Mutations in a nanobody designed against a Halomonas sulfidaeris protein

The target was an HTH araC/xylS-type domain-containing protein from Halomonas sulfidaeris.

Target sequence: MIRRYAASLPSNADGWLAGLRDPAVGRALRLLHRDCARHWTVAELAREAGMSRTILSERFTALLGIPPMSYLTSWRMQRAASLLSAGTATLAQITDEIGYESEASFSRAFKRMTGLSPAHWRQSARHR

Starting nanobody (VHH), numbered sequentially along the chain: EVQLVESGGGLVQAGGSLRLSCVASGITLSDDPLAWYRQPPGNERDWVATITPEETFYADSVKGRFTVSRDNAKNTLYLQMNSLEPEDTATYYCWDITRFIWGQGTLVTVSS

Computed backbone of the complex, before any changes:
Amino acid sequence: MIRRYAASLPSNADGWLAGLRDPAVGRALRLLHRDCARHWTVAELAREAGMSRTILSERFTALLGIPPMSYLTSWRMQRAASLLSAGTATLAQITDEIGYESEASFSRAFKRMTGLSPAHWRQSARHR
Amino acid sequence: EVQLVESGGGLVQAGGSLRLSCVASGITLSDDPLAWYRQPPGNERDWVATITPEETFYADSVKGRFTVSRDNAKNTLYLQMNSLEPEDTATYYCWDITRFIWGQGTLVTVSS
């Protein structure tokens, strides 16, 4: 059974565990973590990671448990959660930082992913 | 070294109950927003519930039937699932949102 810890590692360990098992998936992970704001397609990610589109999708999902673009969405939302918790970035700044076209689309994705609006998340974080 | 491990899944008849557990190791879960997700067979992952230090949140499809809770002394997140329906059949995952960590999942099958 492939363990899923590669997807849960902090940025200083980006892709190294996945890279031990599948170097090309490791490269794809590093690309997504380093440049999450880029409007990636599966084809572009695969090319830069050294795989065909089909092979990337299959191997990435087998190793990490979710498809590459779903992983990117999840990573963007984690980045947004961190920025919201830090308390200084505006929604517009966060939207740009994570590569969303509008605050409305960011807010919908964030609530779908976390169950909380960005404003509510920020409010909750201030109690810590 | 950081792990989330889900357990408590299994086969249950409609109307039944299960309690899922998610045990963390290598980190302390206190104060982290924690969530449950589920992936029905052949479908995308759906958000189920979130717990913060102050509040709990539920997807409409599970409100009133599911309860999320945590025990910080045991470093464990729970999902109590009552009045289970066949549509609740899925692999359930816990997630530490802040740390971007998922567990391996535990399968729940609800038969009628």

Binding was never measured, and every structure and outcome described here came from a computational prediction.

The first candidate carried I101->L, at a CDR3 position that had no steady contact with the target. It underperformed the starting design in silico. L101 only grazed target S8, and the nanobody shifted on the target, although the contacts did not explain why. The starting sequence remained the working design, against which each candidate was compared until one replaced it.

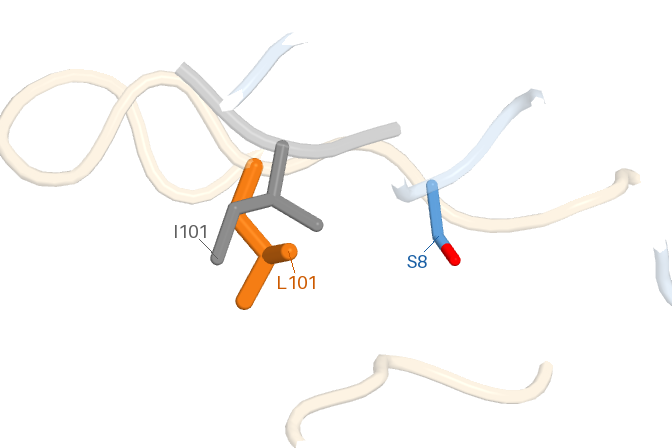
I101->L beside target S8, with the old side chain in gray, the new one in orange and target residues in blue. Here and below, any dashes link polar atoms that lie close in one sampled model; a bond that most other predictions lack is treated as absent in the text.

F100->L changed a CDR3 residue whose ring lay against target Y71, S74, W75 and Q78. Predicted binding was much weaker, and the mutation was dropped. The complex could no longer be modelled reliably. Leucine is hydrophobic but lacks a flat aromatic face, so it probably fitted this partly aromatic helical surface less well.

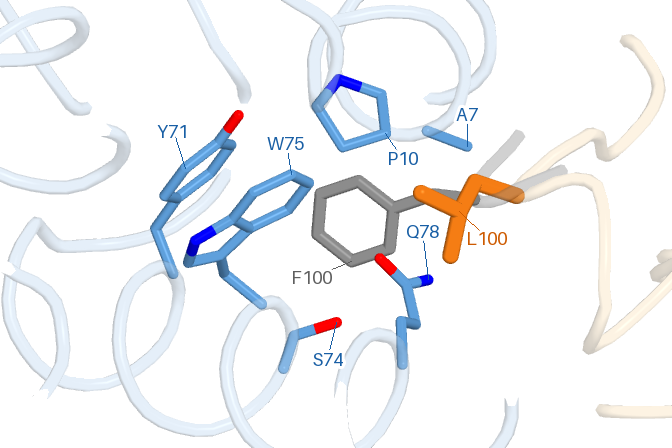
F100->L with target Y71, S74, W75 and Q78.

F100->V put a short, branched side chain in place of the same ring. The modelled interface deteriorated sharply, leaving no dependable binding arrangement. Valine was probably too small to span the surface from target Y71 to Q78, and F100 was retained.

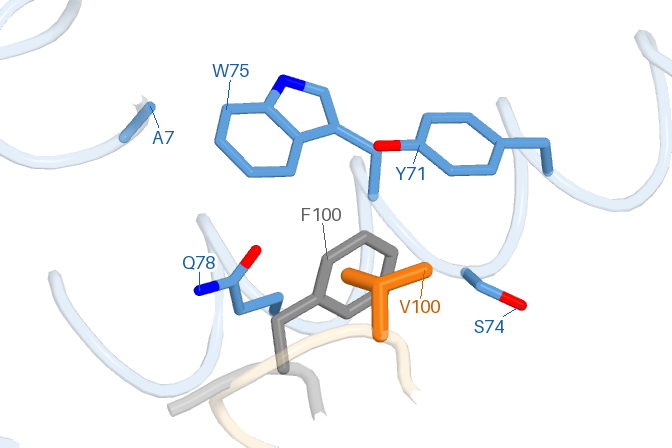
F100->V near target Y71, S74, W75 and Q78.

The next candidate combined E54->D + I97->N + I101->V. In CDR2, E54 had hydrogen-bonded to target S124 and rested against H127. In CDR3, I97 had contacted target T114 and W121, while I101 had no regular partner. This candidate was expected to be a far weaker binder and was set aside. Its position on the target was uncertain. Placing a polar amide next to the tryptophan was a plausible cost, but the effects of the mutations could not be separated.

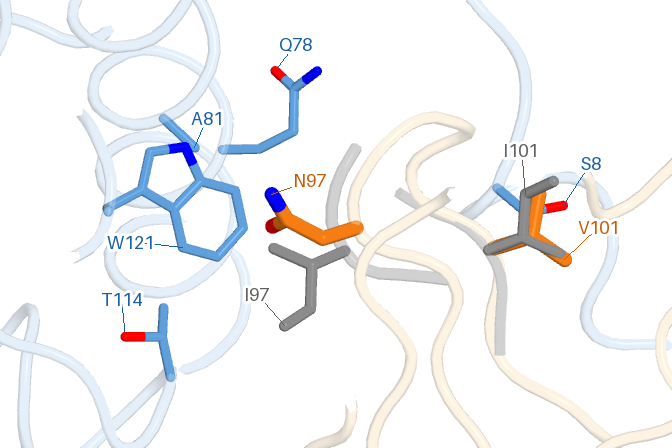
I97->N + I101->V laid onto the working design's pose, with target S8, Q78, A81, T114 and W121.

T50->R replaced a CDR2 threonine that hydrogen-bonded to the backbone of target T114 and lay against L116. The modelled interaction became much weaker, so T50 stayed. No reliable complex emerged. A hydroxyl that reaches the target backbone implies a close approach, which may have left little room for a long, charged arginine.

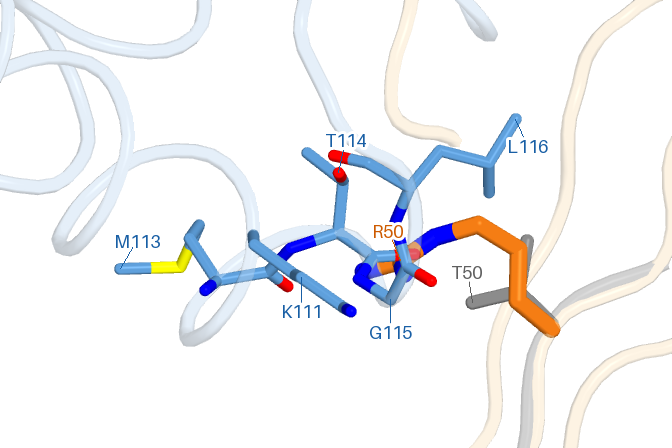
T50->R superimposed on the working design's pose, with target M113, T114, G115 and L116.

F57->G removed a CDR2 side chain that covered target L116 and H120. The candidate underperformed by a wide margin in silico and was discarded. The nanobody could not be placed with confidence. Glycine offered nothing to replace the ring's nonpolar surface, and its flexibility may also have loosened this part of the binder.

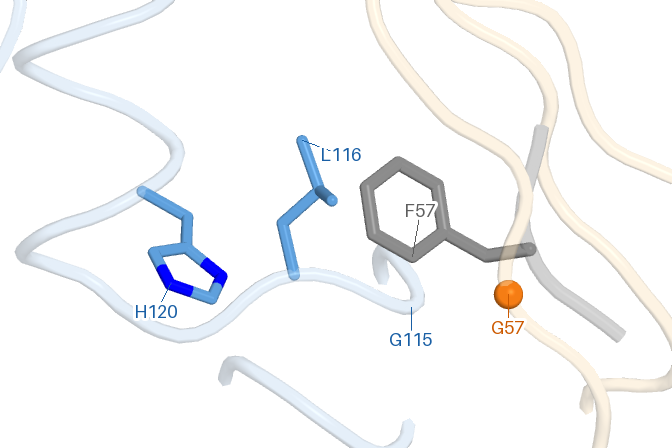
F57->G with target G115, L116 and H120.

R99->N altered a CDR3 residue that had no persistent target contact. Predicted binding was essentially unchanged, and the working design kept R99. Asparagine did not engage the target either, which suggested that the length and positive charge of arginine were dispensable here.

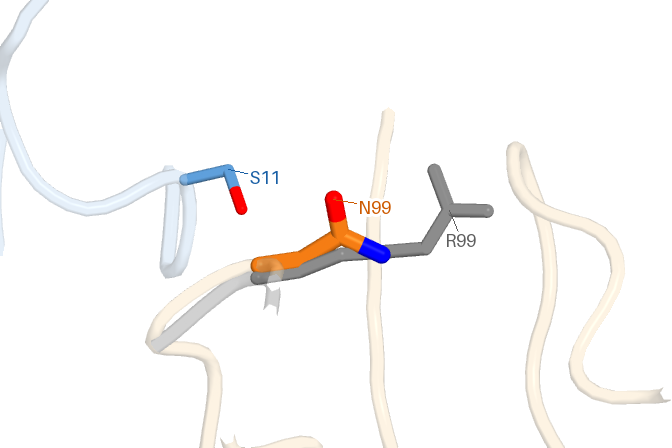
R99->N near target S11.

F100->K introduced a flexible, charged chain where the phenyl ring had met target Y71, S74, W75 and Q78. The result was a large deterioration of the modelled interface, and the mutation was not kept. The binding geometry became uncertain. Lysine probably could not reproduce the ring's packing, and partly burying its charge would have added a penalty.

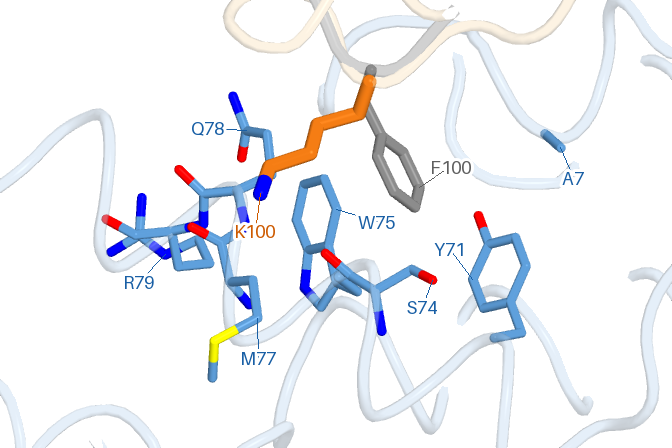
F100->K laid onto the working design's pose, with target Y71, S74, W75, M77, Q78 and R79.

F100->Y added a hydroxyl to the ring that occupied this same target patch. Predicted binding was far weaker, and F100 again stayed. There was no trustworthy model of the complex, so aromatic character alone was evidently insufficient. The hydroxyl may have lacked space or a hydrogen-bond partner, implying a site sensitive to both shape and polarity.

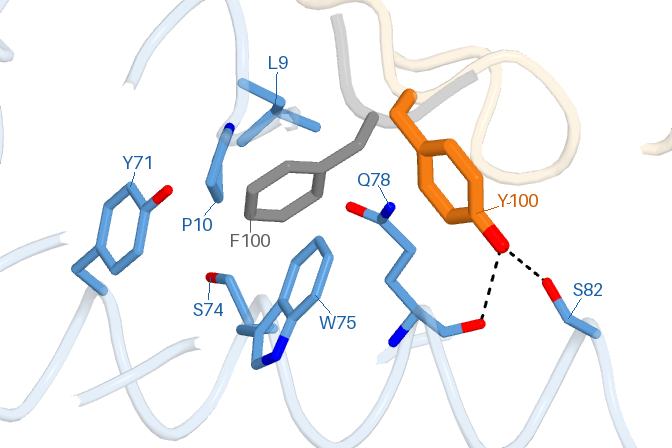
F100->Y with target P10, Y71, S74, W75 and Q78.

Another candidate carried E54->R + E55->Q + I97->K. E54 had engaged target S124 and H127, E55 had hydrogen-bonded to target H120, and I97 had sat against target T114 and W121. The combination greatly underperformed in silico and was rejected. It gave no well-defined complex. Together the mutations made the binder considerably more positive, which may have been unfavorable near the target's arginine-rich C-terminal end, but no single mutation could be held responsible.

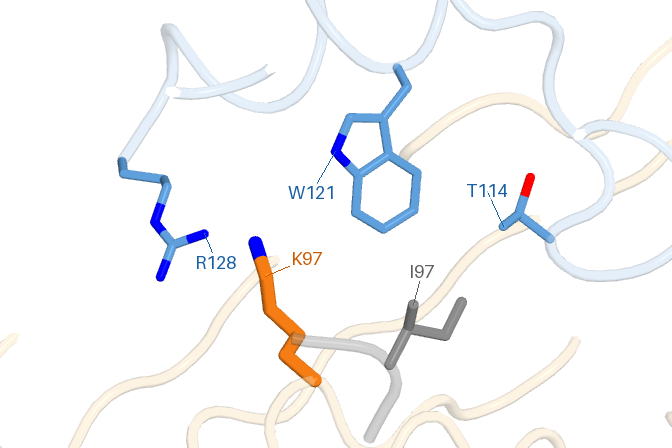
I97->K with target T114, W121 and R128.

R99->L placed a hydrophobic side chain at the CDR3 position where arginine had made no lasting contact. The candidate was expected to be a much weaker binder and was not carried forward. Its placement was unreliable, and no direct contact of R99 accounted for this. Because asparagine had been tolerated, the position may have needed a polar residue to support the loop's conformation.

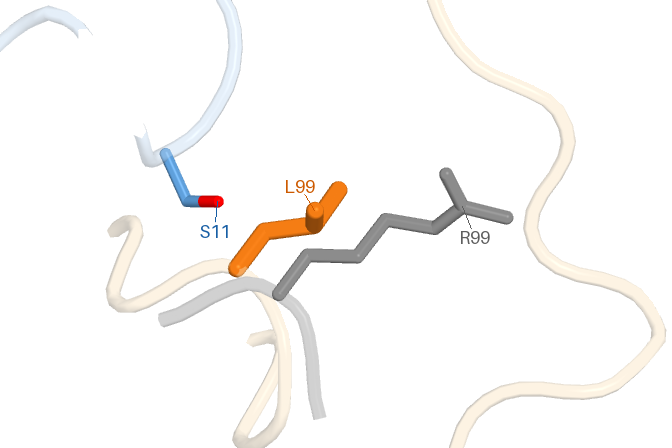
R99->L near target S11.

T50->I exchanged the hydroxyl-bearing residue beside target T114 and L116 for a larger, nonpolar one. The modelled interaction weakened greatly, and threonine was retained. No convincing bound arrangement was found. Isoleucine is branched like threonine but cannot make the side-chain hydrogen bond to the T114 backbone. Taken with the arginine result, this pointed to a need for a small polar residue.

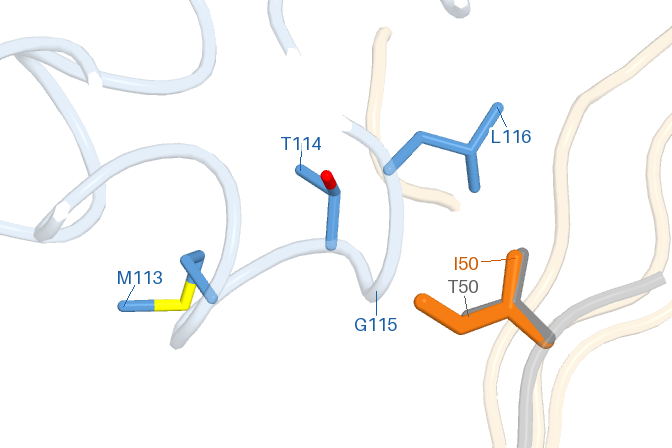
T50->I superimposed on the working design's pose, with target M113, T114, G115 and L116.

E54->T shortened and neutralized the CDR2 residue that had hydrogen-bonded to target S124 and touched H127. The modelled interface improved, and this candidate became the working design. T54 kept neither interaction and only brushed target R128. The contacts did not explain the gain, but they suggested that the glutamate's hydrogen bond had not been essential.

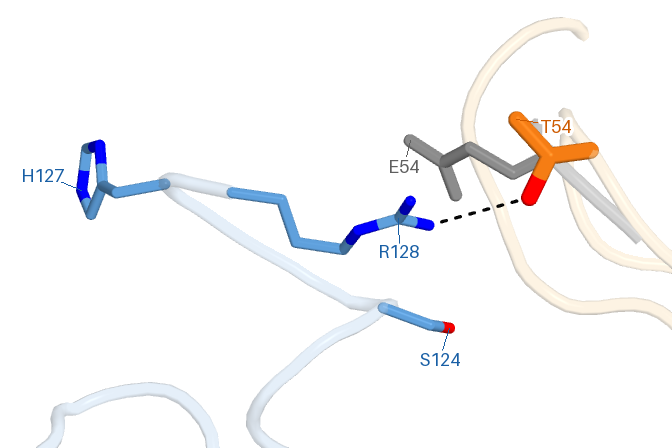
E54->T with target S124, H127 and R128.

T52->S removed a methyl group from a CDR2 residue in marginal contact with target L116 and S124. Predicted binding was much weaker than for the new working design, which kept T52. The complex could not be modelled with confidence. Such light contacts did not account for so large an effect, and in this sequence the methyl may have helped to shape the loop.

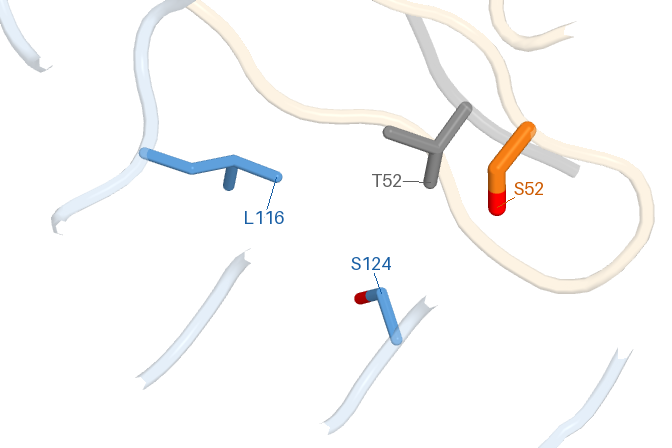
T52->S with target L116 and S124.

I97->T put a smaller, polar residue in place of the isoleucine that met target T114 and W121. The modelled interface deteriorated markedly, and the mutation was dropped. The nanobody had no dependable position on the target. This mutation isolated position 97 and suggested that nonpolar bulk was needed beside W121, consistent with the earlier combinations containing asparagine or lysine.

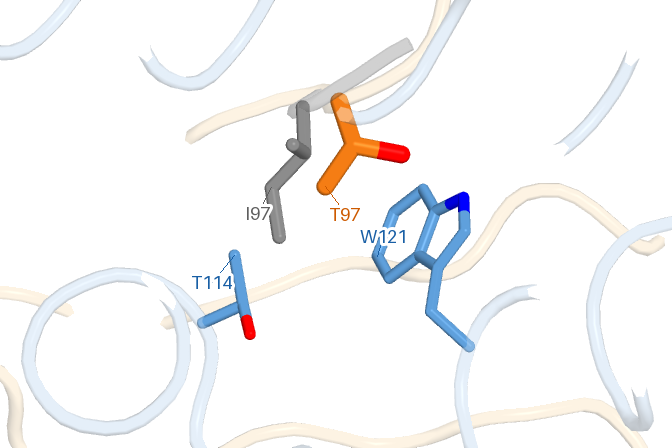
I97->T laid onto the working design's pose, with target T114 and W121.

F100->P replaced the aromatic side chain on target Y71, S74, W75 and Q78 with a small ring that constrains the backbone. The candidate fell far below the working design in silico and was discarded. P100 made only faint contact with Y71 and Q78, and the nanobody shifted. Binder W102 lost its contact with target Y71, while binder P53 gained one with target R128. As with the other replacements, losing the close fit of phenylalanine was the likely cause, perhaps compounded by distortion of CDR3.

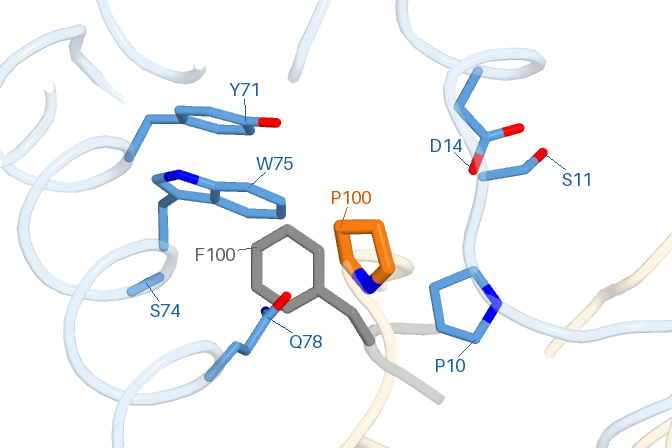
F100->P with target Y71, S74, W75 and Q78.

T52->L enlarged the residue that had lightly touched target L116 and S124. The modelled interaction became far weaker, so T52 stayed. L52 did sit more fully against both residues, and binder E55 gained a hydrogen bond to S124, but binder I97 lost contact with target T114. Added contact therefore did not guarantee a better prediction. Since serine had also been unfavorable, this sequence appeared to depend on threonine's particular shape.

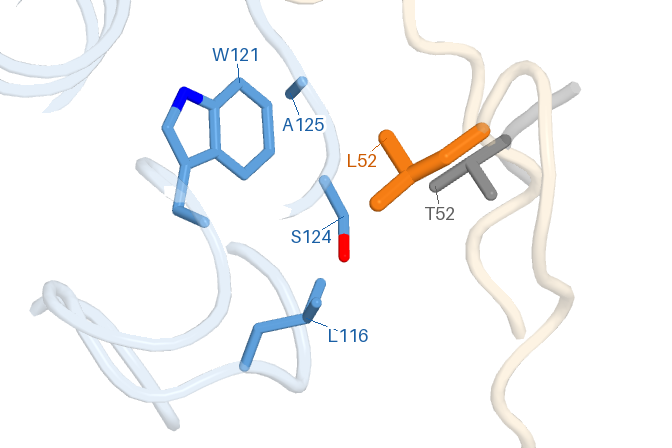
T52->L with target L116, W121, S124 and A125.

P33->H changed a CDR1 proline that rested on target W121. The candidate was expected to be a stronger binder and became the working design. H33 preserved the W121 contact and also reached target S124, touching it and forming a hydrogen bond. The imidazole probably suited this spot because it offered both a flat face for the tryptophan and a polar nitrogen for the serine.

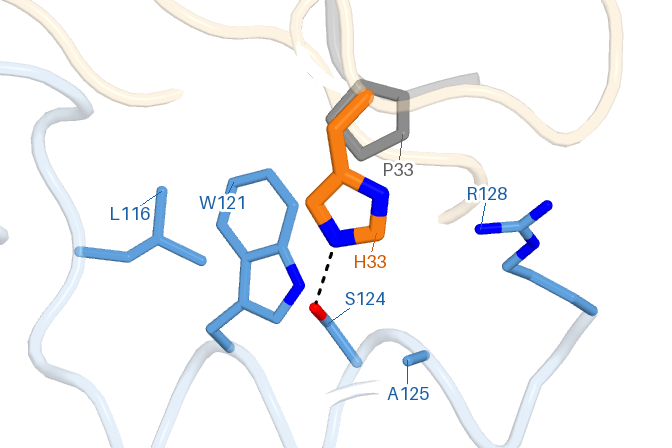
P33->H with target L116, W121, S124 and A125.

The next candidate combined T52->S + T54->E + T98->Y. T52 had been in slight contact with target L116 and S124, T54 had no steady partner in this working design, and T98 in CDR3 had hydrogen-bonded through its backbone to target Q78. The candidate outperformed the working design in silico and replaced it. Y98 kept the backbone bond, lay against target A81, S82, S85 and W121, and hydrogen-bonded to S85 and W121. S52 settled against target S124, while the restored E54 made no steady contact.

The nanobody also shifted, and binder D31 gained a salt bridge, a backbone hydrogen bond and close contact with target R126. In exchange, packing was lost between binder H33 and target S124, binder W95 and target S74, and binder I97 and target T114. Tyrosine's ability to bridge two target helices was a plausible source of the gain, but it was never tested alone. The combination included a serine that had been very unfavorable by itself and reversed a previously favorable mutation, so effects at positions 52 and 54 probably depended on the surrounding sequence and pose.

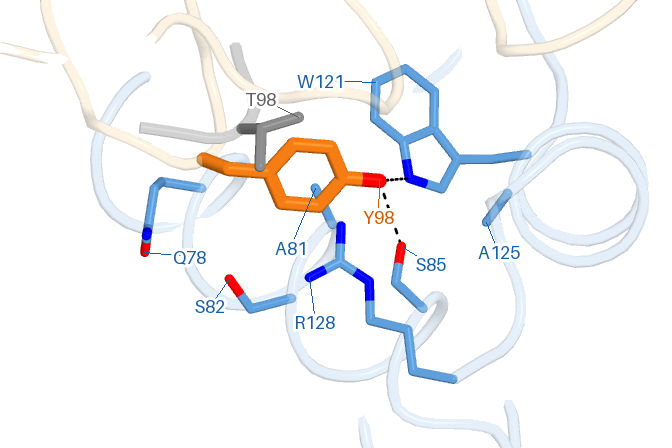
T98->Y with target Q78, A81, S82, S85 and W121.

That candidate was the best design overall. It differed from the start by P33->H + T52->S + T98->Y, its interface was modelled with confidence, and its predicted binding was much stronger than that of the starting nanobody.

Final sequence: EVQLVESGGGLVQAGGSLRLSCVASGITLSDDHLAWYRQPPGNERDWVATISPEETFYADSVKGRFTVSRDNAKNTLYLQMNSLEPEDTATYYCWDIYRFIWGQGTLVTVSS

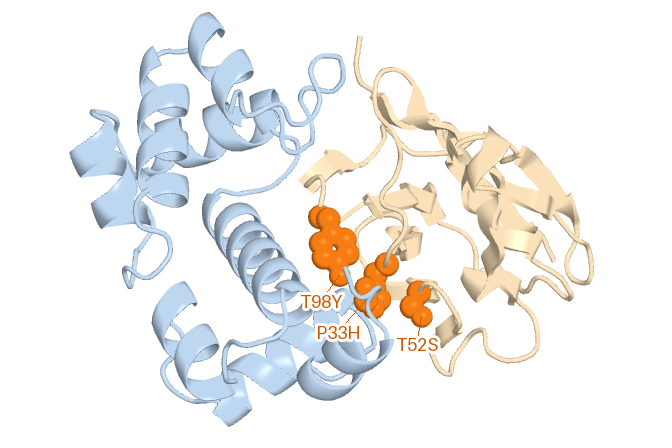
The whole final complex, with the target in pale blue, the binder in pale orange and side chains that differ from the start as orange spheres.

Overall, the predictions favored a binder that covered the target's helical surface with well-fitted rings and nonpolar side chains. The clearest preference was for phenylalanine at binder position 100, against target Y71, S74, W75 and Q78. F57 was favored over target L116 and H120, as was a small hydroxyl-bearing residue, T50, at the target T114 backbone. Around target W121, the predictions favored nonpolar I97 and a histidine at 33 that could also hydrogen-bond to target S124. The best design added Y98, which reached target S85 and W121, although its individual contribution remained unknown.

Other binder residues supported the final model without being tested singly. Acidic D31 paired with target R126 and R128, E55 hydrogen-bonded to target H120, and Y37, W47 and W95 met the target stretch from M113 to G115. The predictions disfavored every replacement tried at 100, including tyrosine, along with larger residues at 50, glycine at 57, polar residues at 97 and leucine at 52, 99 or 101. The preferred residues at 52 and 54 varied with the rest of the design and could not be chosen from their contacts alone.